Changing a nanobody against a Bacillaceae FeoA family protein

Target, the FeoA family protein: MQLYQCKGSTKCIIKKLPKACILQSLGICEGLNISVYSKAPFGGPVLIQAGRRKVALGKEVANNIMVEVV

Starting nanobody (VHH): QVQLQESGGGLVQTGGSLRLSCKASGRSFSSYEVAWSRQAPGKQREFVASISWNGRSTYYSGSVKGRFTVSRDNAKETVYLQMNDLKPEDSAVYYCAAYLPIRVLDDDDDLAYWGRGTQVTVSS

The two are predicted to dock like this:
């Protein structure tokens, strides 16, 4: 499923994502376990925990990241 | 940091058109994604439309697709929402928000910057 469609308080594994230098530099890659904390309402970014970092991903980015709910 | 102001709201008859503007001040928002949402009295706020920082990707809710068009002019630091074929159901306060596509957060960071809203009223 797309990351943007995840509900808050969801744990998932990244299955597919766009190739982007900033995602790579943050360690966001296939197989990473992440937690979805929340999503800003109404087209806003999704907030995730990726390793030690809280990262906000906008709608376009999160629509192009595919995850599997754990 | 980014301060947003909506404008262009008003009263219009069913079938009419309005163009809303969302303008940034203080800083450029040319690297920000922008989203429009709306809230009618007694209803939950809902997503309307959004546009990527470079204007190449747009997204619409099903209720407005085909009638509304989001666009941006980064030279003017402005995002527009063209609303055509307006219906009474479109009456609401319309808000814009801006956010970076990818942002590493500190504990107290806001996820988005919001405008104060502009009222749109569609008479039957």

The site included the target's F42–G43–G44–P45 stretch, a strand running through K54 and A56, and helical residues including I22, L23 and E60. The binder's framework met F42, its CDR2 met E60, and its CDR3 followed the strand. Numbering is sequential along each chain, with no antibody scheme, and every change was on the binder. All structures and binding effects here were computed and would need experiments to confirm them.

The first mutant combined A35R in CDR1 with S57A in CDR2. A35 had rested on target G43, and S57 had hydrogen-bonded to target E60. Relative to the running best, still the starting design, it was predicted to bind worse. No reliable pose emerged. Crowding by arginine or loss of the serine hydroxyl could have been responsible.

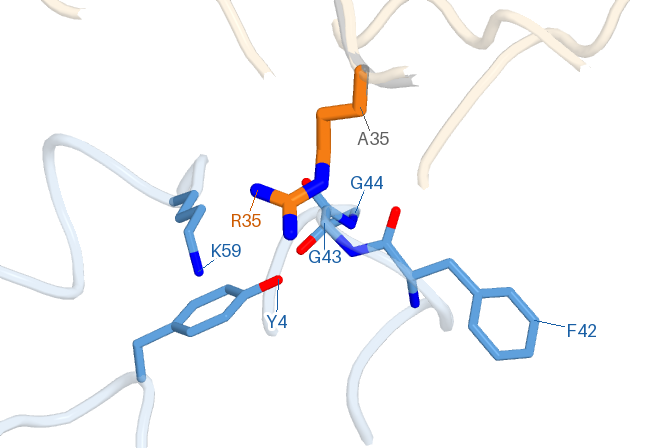
A35R overlaid on the earlier pose near target F42, G43 and G44, with the old side chain gray, the new one orange and target residues blue. Throughout, dashed lines are the polar contacts of just the one model drawn; only those that persist from model to model count as bonds in the text.

Y99R changed a CDR3 tyrosine that lay against target G43, G44, P45 and G58 and hydrogen-bonded to the G43 backbone. Versus the running best, this variant was computed to be a far weaker binder. Its placement was uncertain. Glycine and proline offer a surface suited to a flat ring, and likely gave a charged chain little in return.

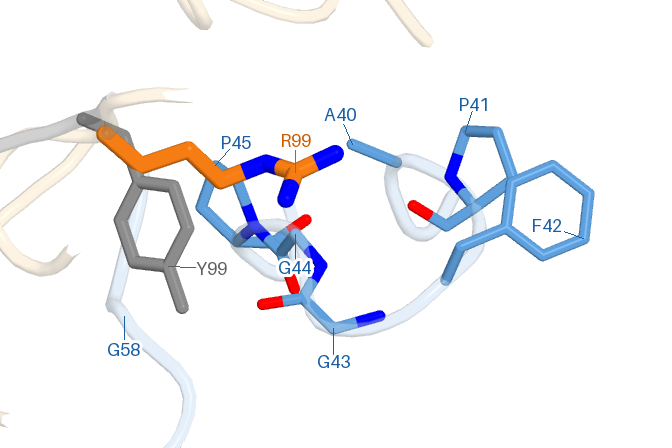
Y99R overlaid on the earlier pose near target G43, G44, P45 and G58.

Next came A35F, at the alanine touching target G43, with D107L, at a CDR3 residue without a steady contact. Upon these changes, the complex was predicted to form less readily. F35 met target G44, L107 found no lasting partner, and binder L105 lost its packing on target K54. The ring may have been too bulky, though it was not tested alone.

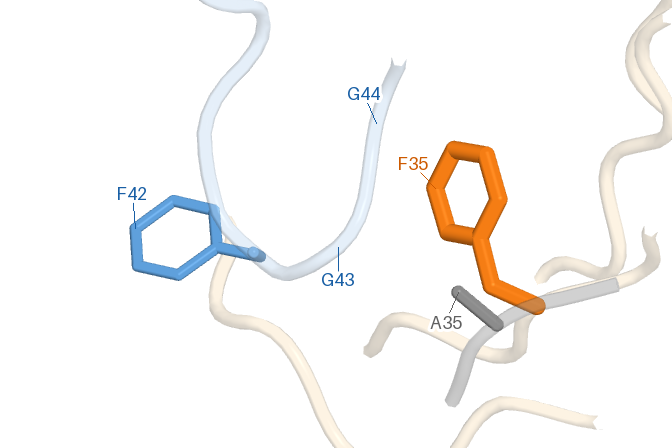
A35F with target F42, G43 and G44.

Y59W came with L111P. Binder Y59 had packed against target K59 and E60, while L111 only grazed target A40, P45 and A56. Against the target, the pair made for a better predicted binder and became the running best. W59 kept the same partners, P111 settled on target P45, and binder E33 gained a hydrogen bond to the target's E60 backbone. A broader ring and a stiffer CDR3 were both plausible reasons.

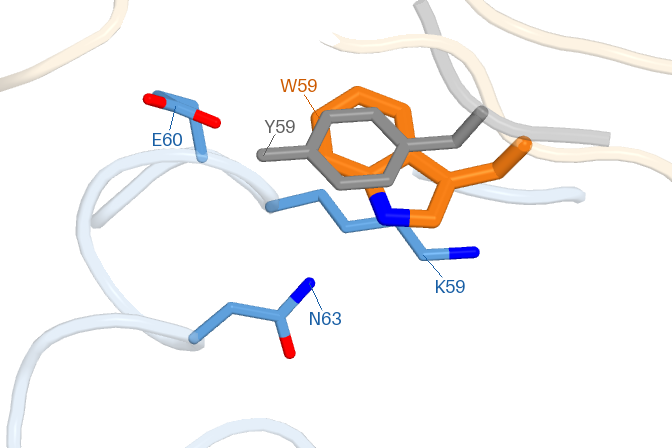
Y59W with target K59, E60 and N63.

Y99K was paired with R103I. In the running best, Y99 lay on target G44 and P45, and R103 made a backbone-to-backbone hydrogen bond with target A56. The computed effect was to weaken binding greatly. No dependable pose was found. The result resembled Y99R, pointing toward the charge at 99, although isoleucine may have contributed.

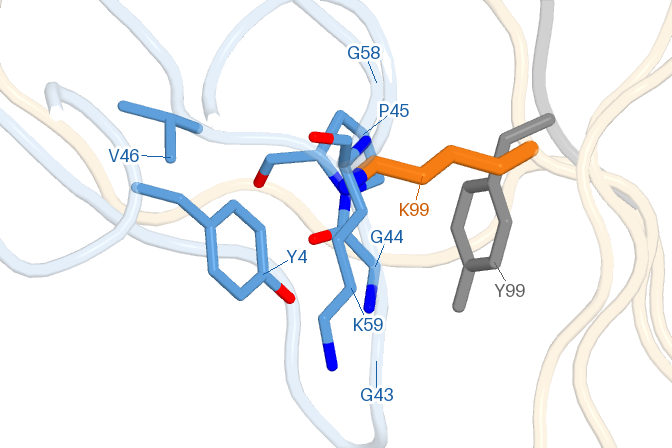
Y99K overlaid on the earlier pose near target G43, G44 and P45.

I102V shortened a CDR3 side chain nestled among target I22, L23, L57 and V61. Given this change, the binder was expected to bind about the same, so I102 stayed. Valine reached the same residues, and binder Y99 picked up target G58 and a hydrogen bond to the G43 backbone. This greasy pocket apparently tolerated one carbon fewer.

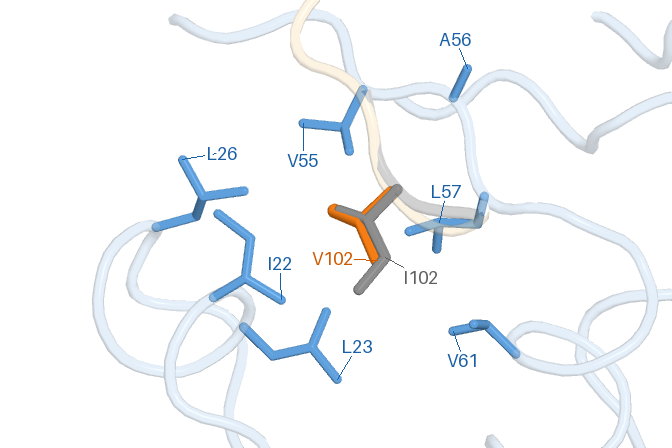
I102V with target I22, L23, L57 and V61.

Y99E and R103G replaced the ring on target G44 and P45 and the residue backbone-bonded to target A56. Relative to the running best, this mutant was predicted to bind far worse. It could not be placed with confidence. Negative charge at 99 seemed no more welcome than positive, though glycine could also have loosened the loop.

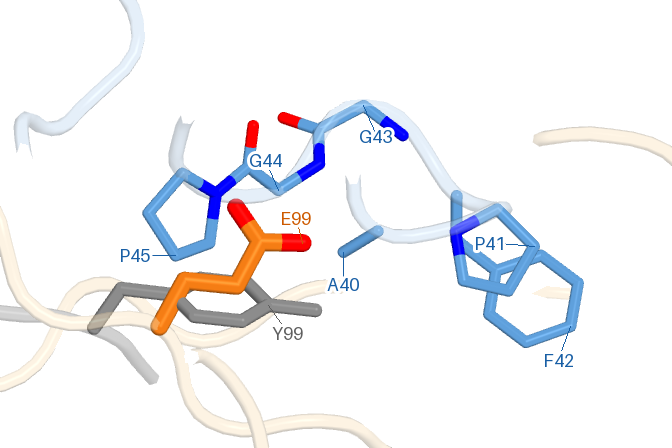
Y99E with target F42, G43, G44 and P45.

W59Y restored tyrosine where tryptophan packed on target K59 and E60, leaving P111 in place. Versus the running best, it was modelled as the weaker binder. Tyrosine still lay on target K59 and formed hydrogen bonds to E60 and N63. This isolated a benefit of tryptophan, whose broad contact was apparently worth more than those exposed polar bonds.

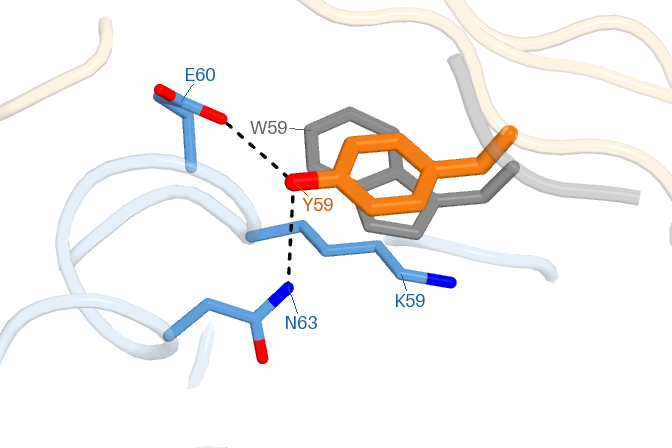
W59Y with target K59, E60 and N63.

D107S removed an aspartate that, in the running best, formed a salt bridge with target K54. Upon this change, the complex was expected to form about as readily, and D107 was retained. Serine had no steady partner, and binder P111 lost contact with target P45. The bridge likely contributed little, as is common for solvent-exposed ion pairs.

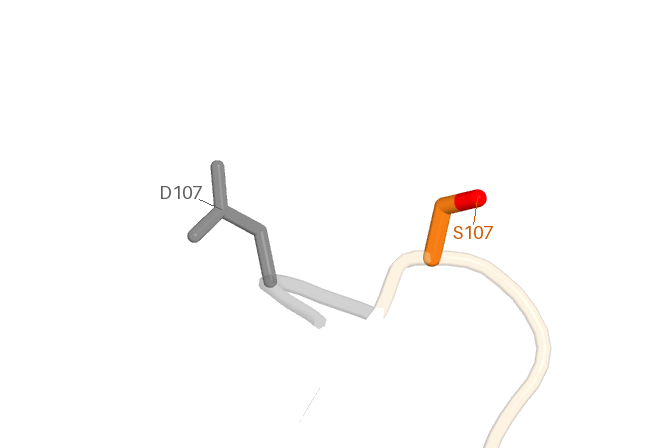
D107S with the old binder overlaid on the new pose and no target residue near enough to draw.

R103Y and D107N changed the residues that held the target's A56 backbone and K54 charge, respectively. Together they made for a worse predicted binder. Y103 kept the backbone bond, while N107 made no lasting contact. Since serine had shed the same bridge harmlessly, tyrosine was the likelier cause, but the contacts did not show why.

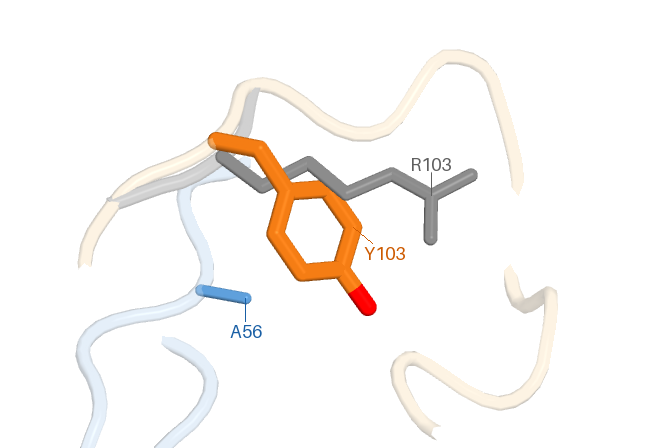
R103Y with target A56.

P101V came with L105S, both in CDR3. P101 was backbone-bonded to target G58, while L105 packed on target L47, K54 and A56 and paired with the K54 backbone. In the prediction, the changes weakened binding sharply. Both positions kept their backbone bonds, but S105 lost the packing and binder S57 lost its bond to target E60. Losing leucine's nonpolar cover, proline's rigidity or both could explain it.

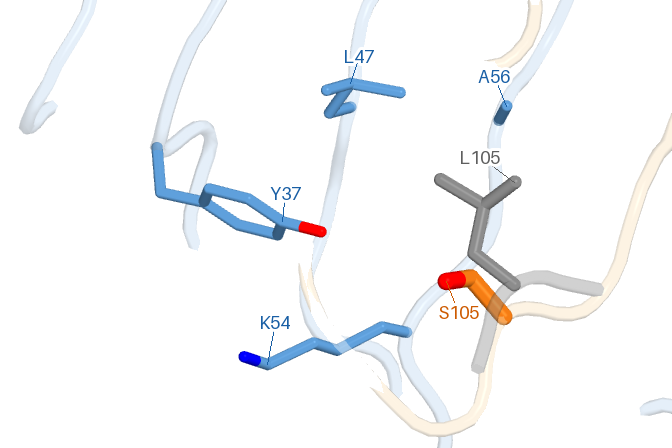
L105S with target Y37, L47, K54 and A56.

W53S changed a CDR2 residue with no steady contact, and R103Q the residue backbone-bonded to target A56. Given both, the binder was expected to bind better, and this became the running best. S53 had no stable partner either, and Q103 kept the backbone bond. Binder S52 lost its packing on target E60, and binder E33 came close to that like-charged residue. These contacts did not explain the gain, and neither change could be credited alone.

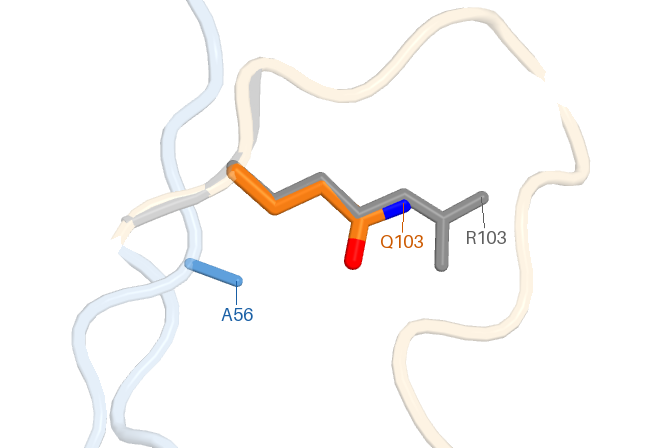
R103Q with target A56.

Y99W enlarged the ring that lay on target G43, G44, P45 and G58 and hydrogen-bonded to the G43 backbone. Relative to the running best, it was predicted to bind better, and it was carried forward. W99 packed on G43, G44 and P45 without the hydrogen bond or the G58 contact. Around target E60, binder E33 and S52 gained packing and S53 a backbone hydrogen bond, while S57 lost its bond. Aromatic surface seemed to matter more here than the hydroxyl.

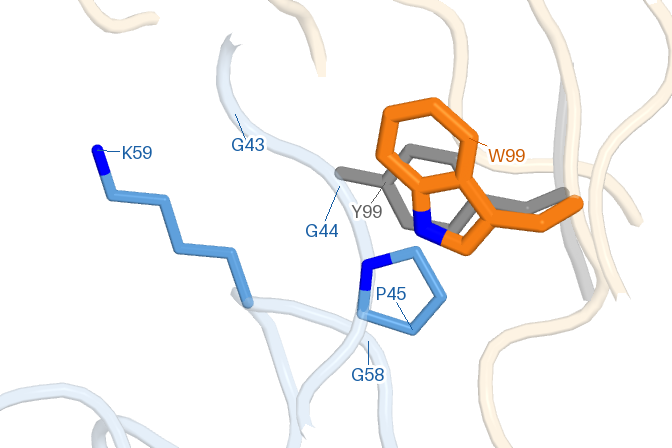
Y99W with target G43, G44, P45 and G58.

E33K in CDR1 was combined with S53V. Binder E33 had packed on target G58 and E60 and hydrogen-bonded to the backbone of K59 and E60, despite the nearby like charge, and S53 had also bonded to E60. Versus the running best, this was computed to be a much weaker binder. No trustworthy pose resulted. Lysine might look complementary to E60, but it cannot accept hydrogen bonds as glutamate does, and valine lacks serine's hydroxyl.

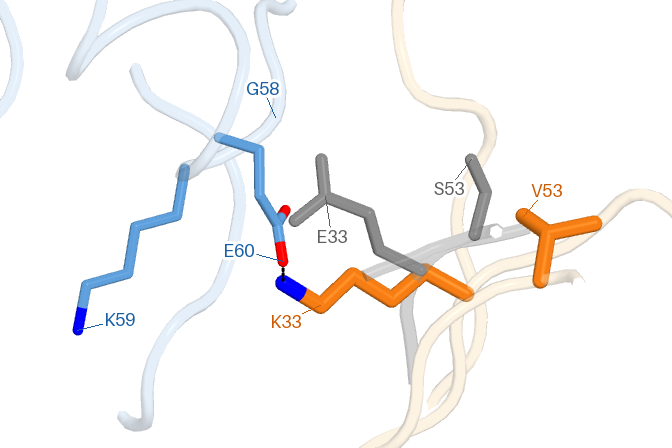
E33K and S53V with target G58, K59 and E60.

I102A and P111T changed the isoleucine among target I22, L23, L57 and V61 and the proline on target P45 and A56. Upon these changes, the modelled complex formed far less readily. A102 reached only I22, T111 shifted to target L47, and binder L105 gained target V55. Unlike valine, alanine probably left the pocket underfilled, although losing the proline may have added to the cost.

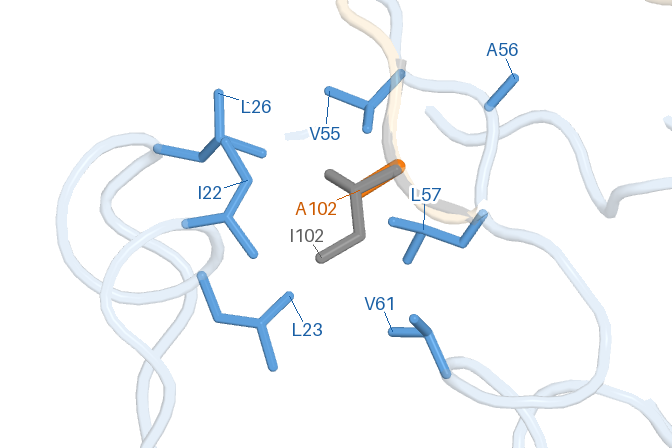
I102A with target I22, L23, L57 and V61.

L105W altered the leucine on target L47, K54 and A56, and D106Y a neighbor with no steady contact. Against the target, they made for a worse predicted binder. W105 kept the backbone bond to K54 and packed on target Y37, L47, K54 and V55, but no longer A56. Y106 found no regular partner. The larger side chain may have fitted the strand less well despite its reach.

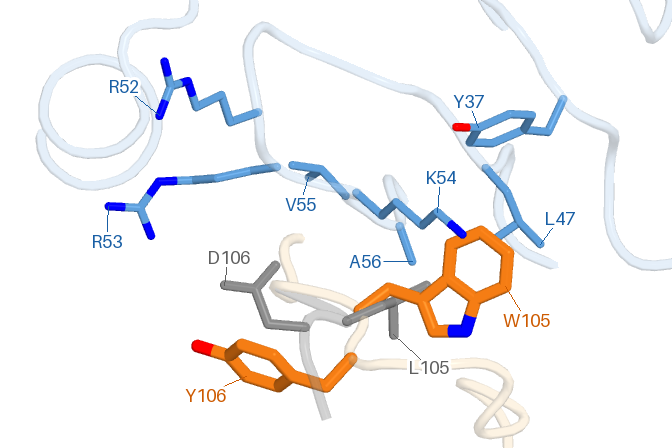
L105W and D106Y with target Y37, L47, K54, V55 and A56.

Another mutant joined E33K, at the glutamate bonded to the target's K59 and E60 backbone, with S52F, at a serine touching target E60. The expected effect was to weaken binding greatly. The pose was again unresolved. Sharing E33K with an earlier large loss made lysine a suspect, but phenylalanine could also have crowded E60.

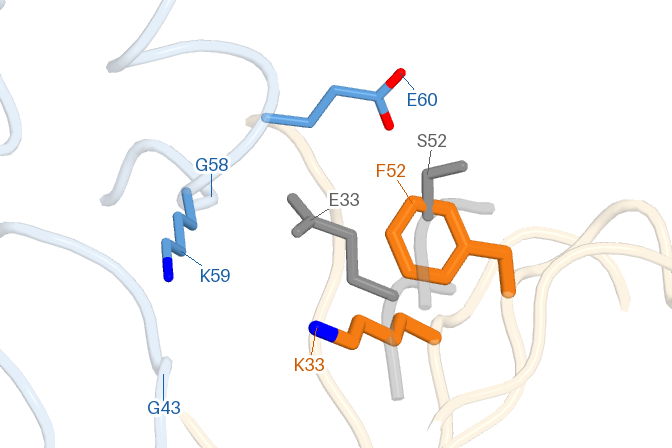
E33K and S52F with target G58, K59 and E60.

E33D shortened that same backbone-bonded glutamate, and L105F replaced the leucine on target L47, K54 and A56. Given both, the binder was predicted to bind far worse. D33 only brushed target G58 and K59, and binder S53 and P101 lost their contacts with target E60, although S57 regained its bond. F105 kept leucine's contacts and added target V55, while binder D107 formed a salt bridge with K54. Aspartate was probably too short to reach the backbone, though a cost from phenylalanine could not be excluded.

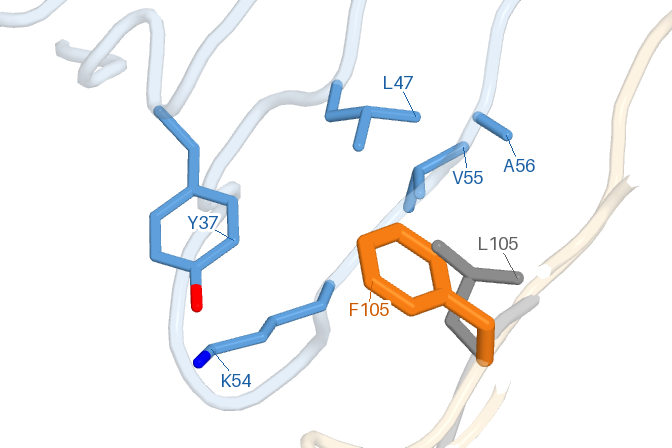
L105F with target Y37, L47, K54, V55 and A56.

The best design overall carried W53S, Y59W, Y99W, R103Q and L111P. It was predicted to bind far better than the start, with a confidently modelled interface.

Final nanobody: QVQLQESGGGLVQTGGSLRLSCKASGRSFSSYEVAWSRQAPGKQREFVASISSNGRSTWYSGSVKGRFTVSRDNAKETVYLQMNDLKPEDSAVYYCAAWLPIQVLDDDDDPAYWGRGTQVTVSS

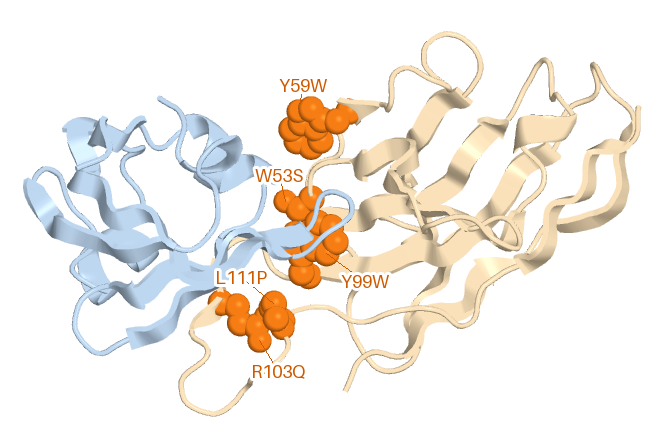
The whole final complex, with the target pale blue, the binder pale orange and side chains differing from the start as orange spheres.

The predictions favored broad aromatic rings in two places: binder W99 on target G43, G44 and P45, and binder W59 on target K59 and E60. They also favored a branched nonpolar residue, isoleucine or valine, at binder 102 in the pocket of target I22, L23, L57 and V61, and leucine at binder 105 over target L47, K54 and A56. Binder 101, 103 and 105 held the target's G58, A56 and K54 through backbone bonds, and binder P111 rested on target P45 and A56. Near target E60, the favored arrangement was binder E33 reaching the backbone, with small serines at 52 and 53. Framework S37, R45 and F47 cradled target F42 but were never varied.

The clearest thing to avoid, by these predictions, was a charged residue at binder 99. Bulk at binder 35, alanine at 102, and replacing E33 or L105 also looked unfavorable, though each was only tested alongside another change. The salt bridge from binder D107 to target K54 appeared dispensable.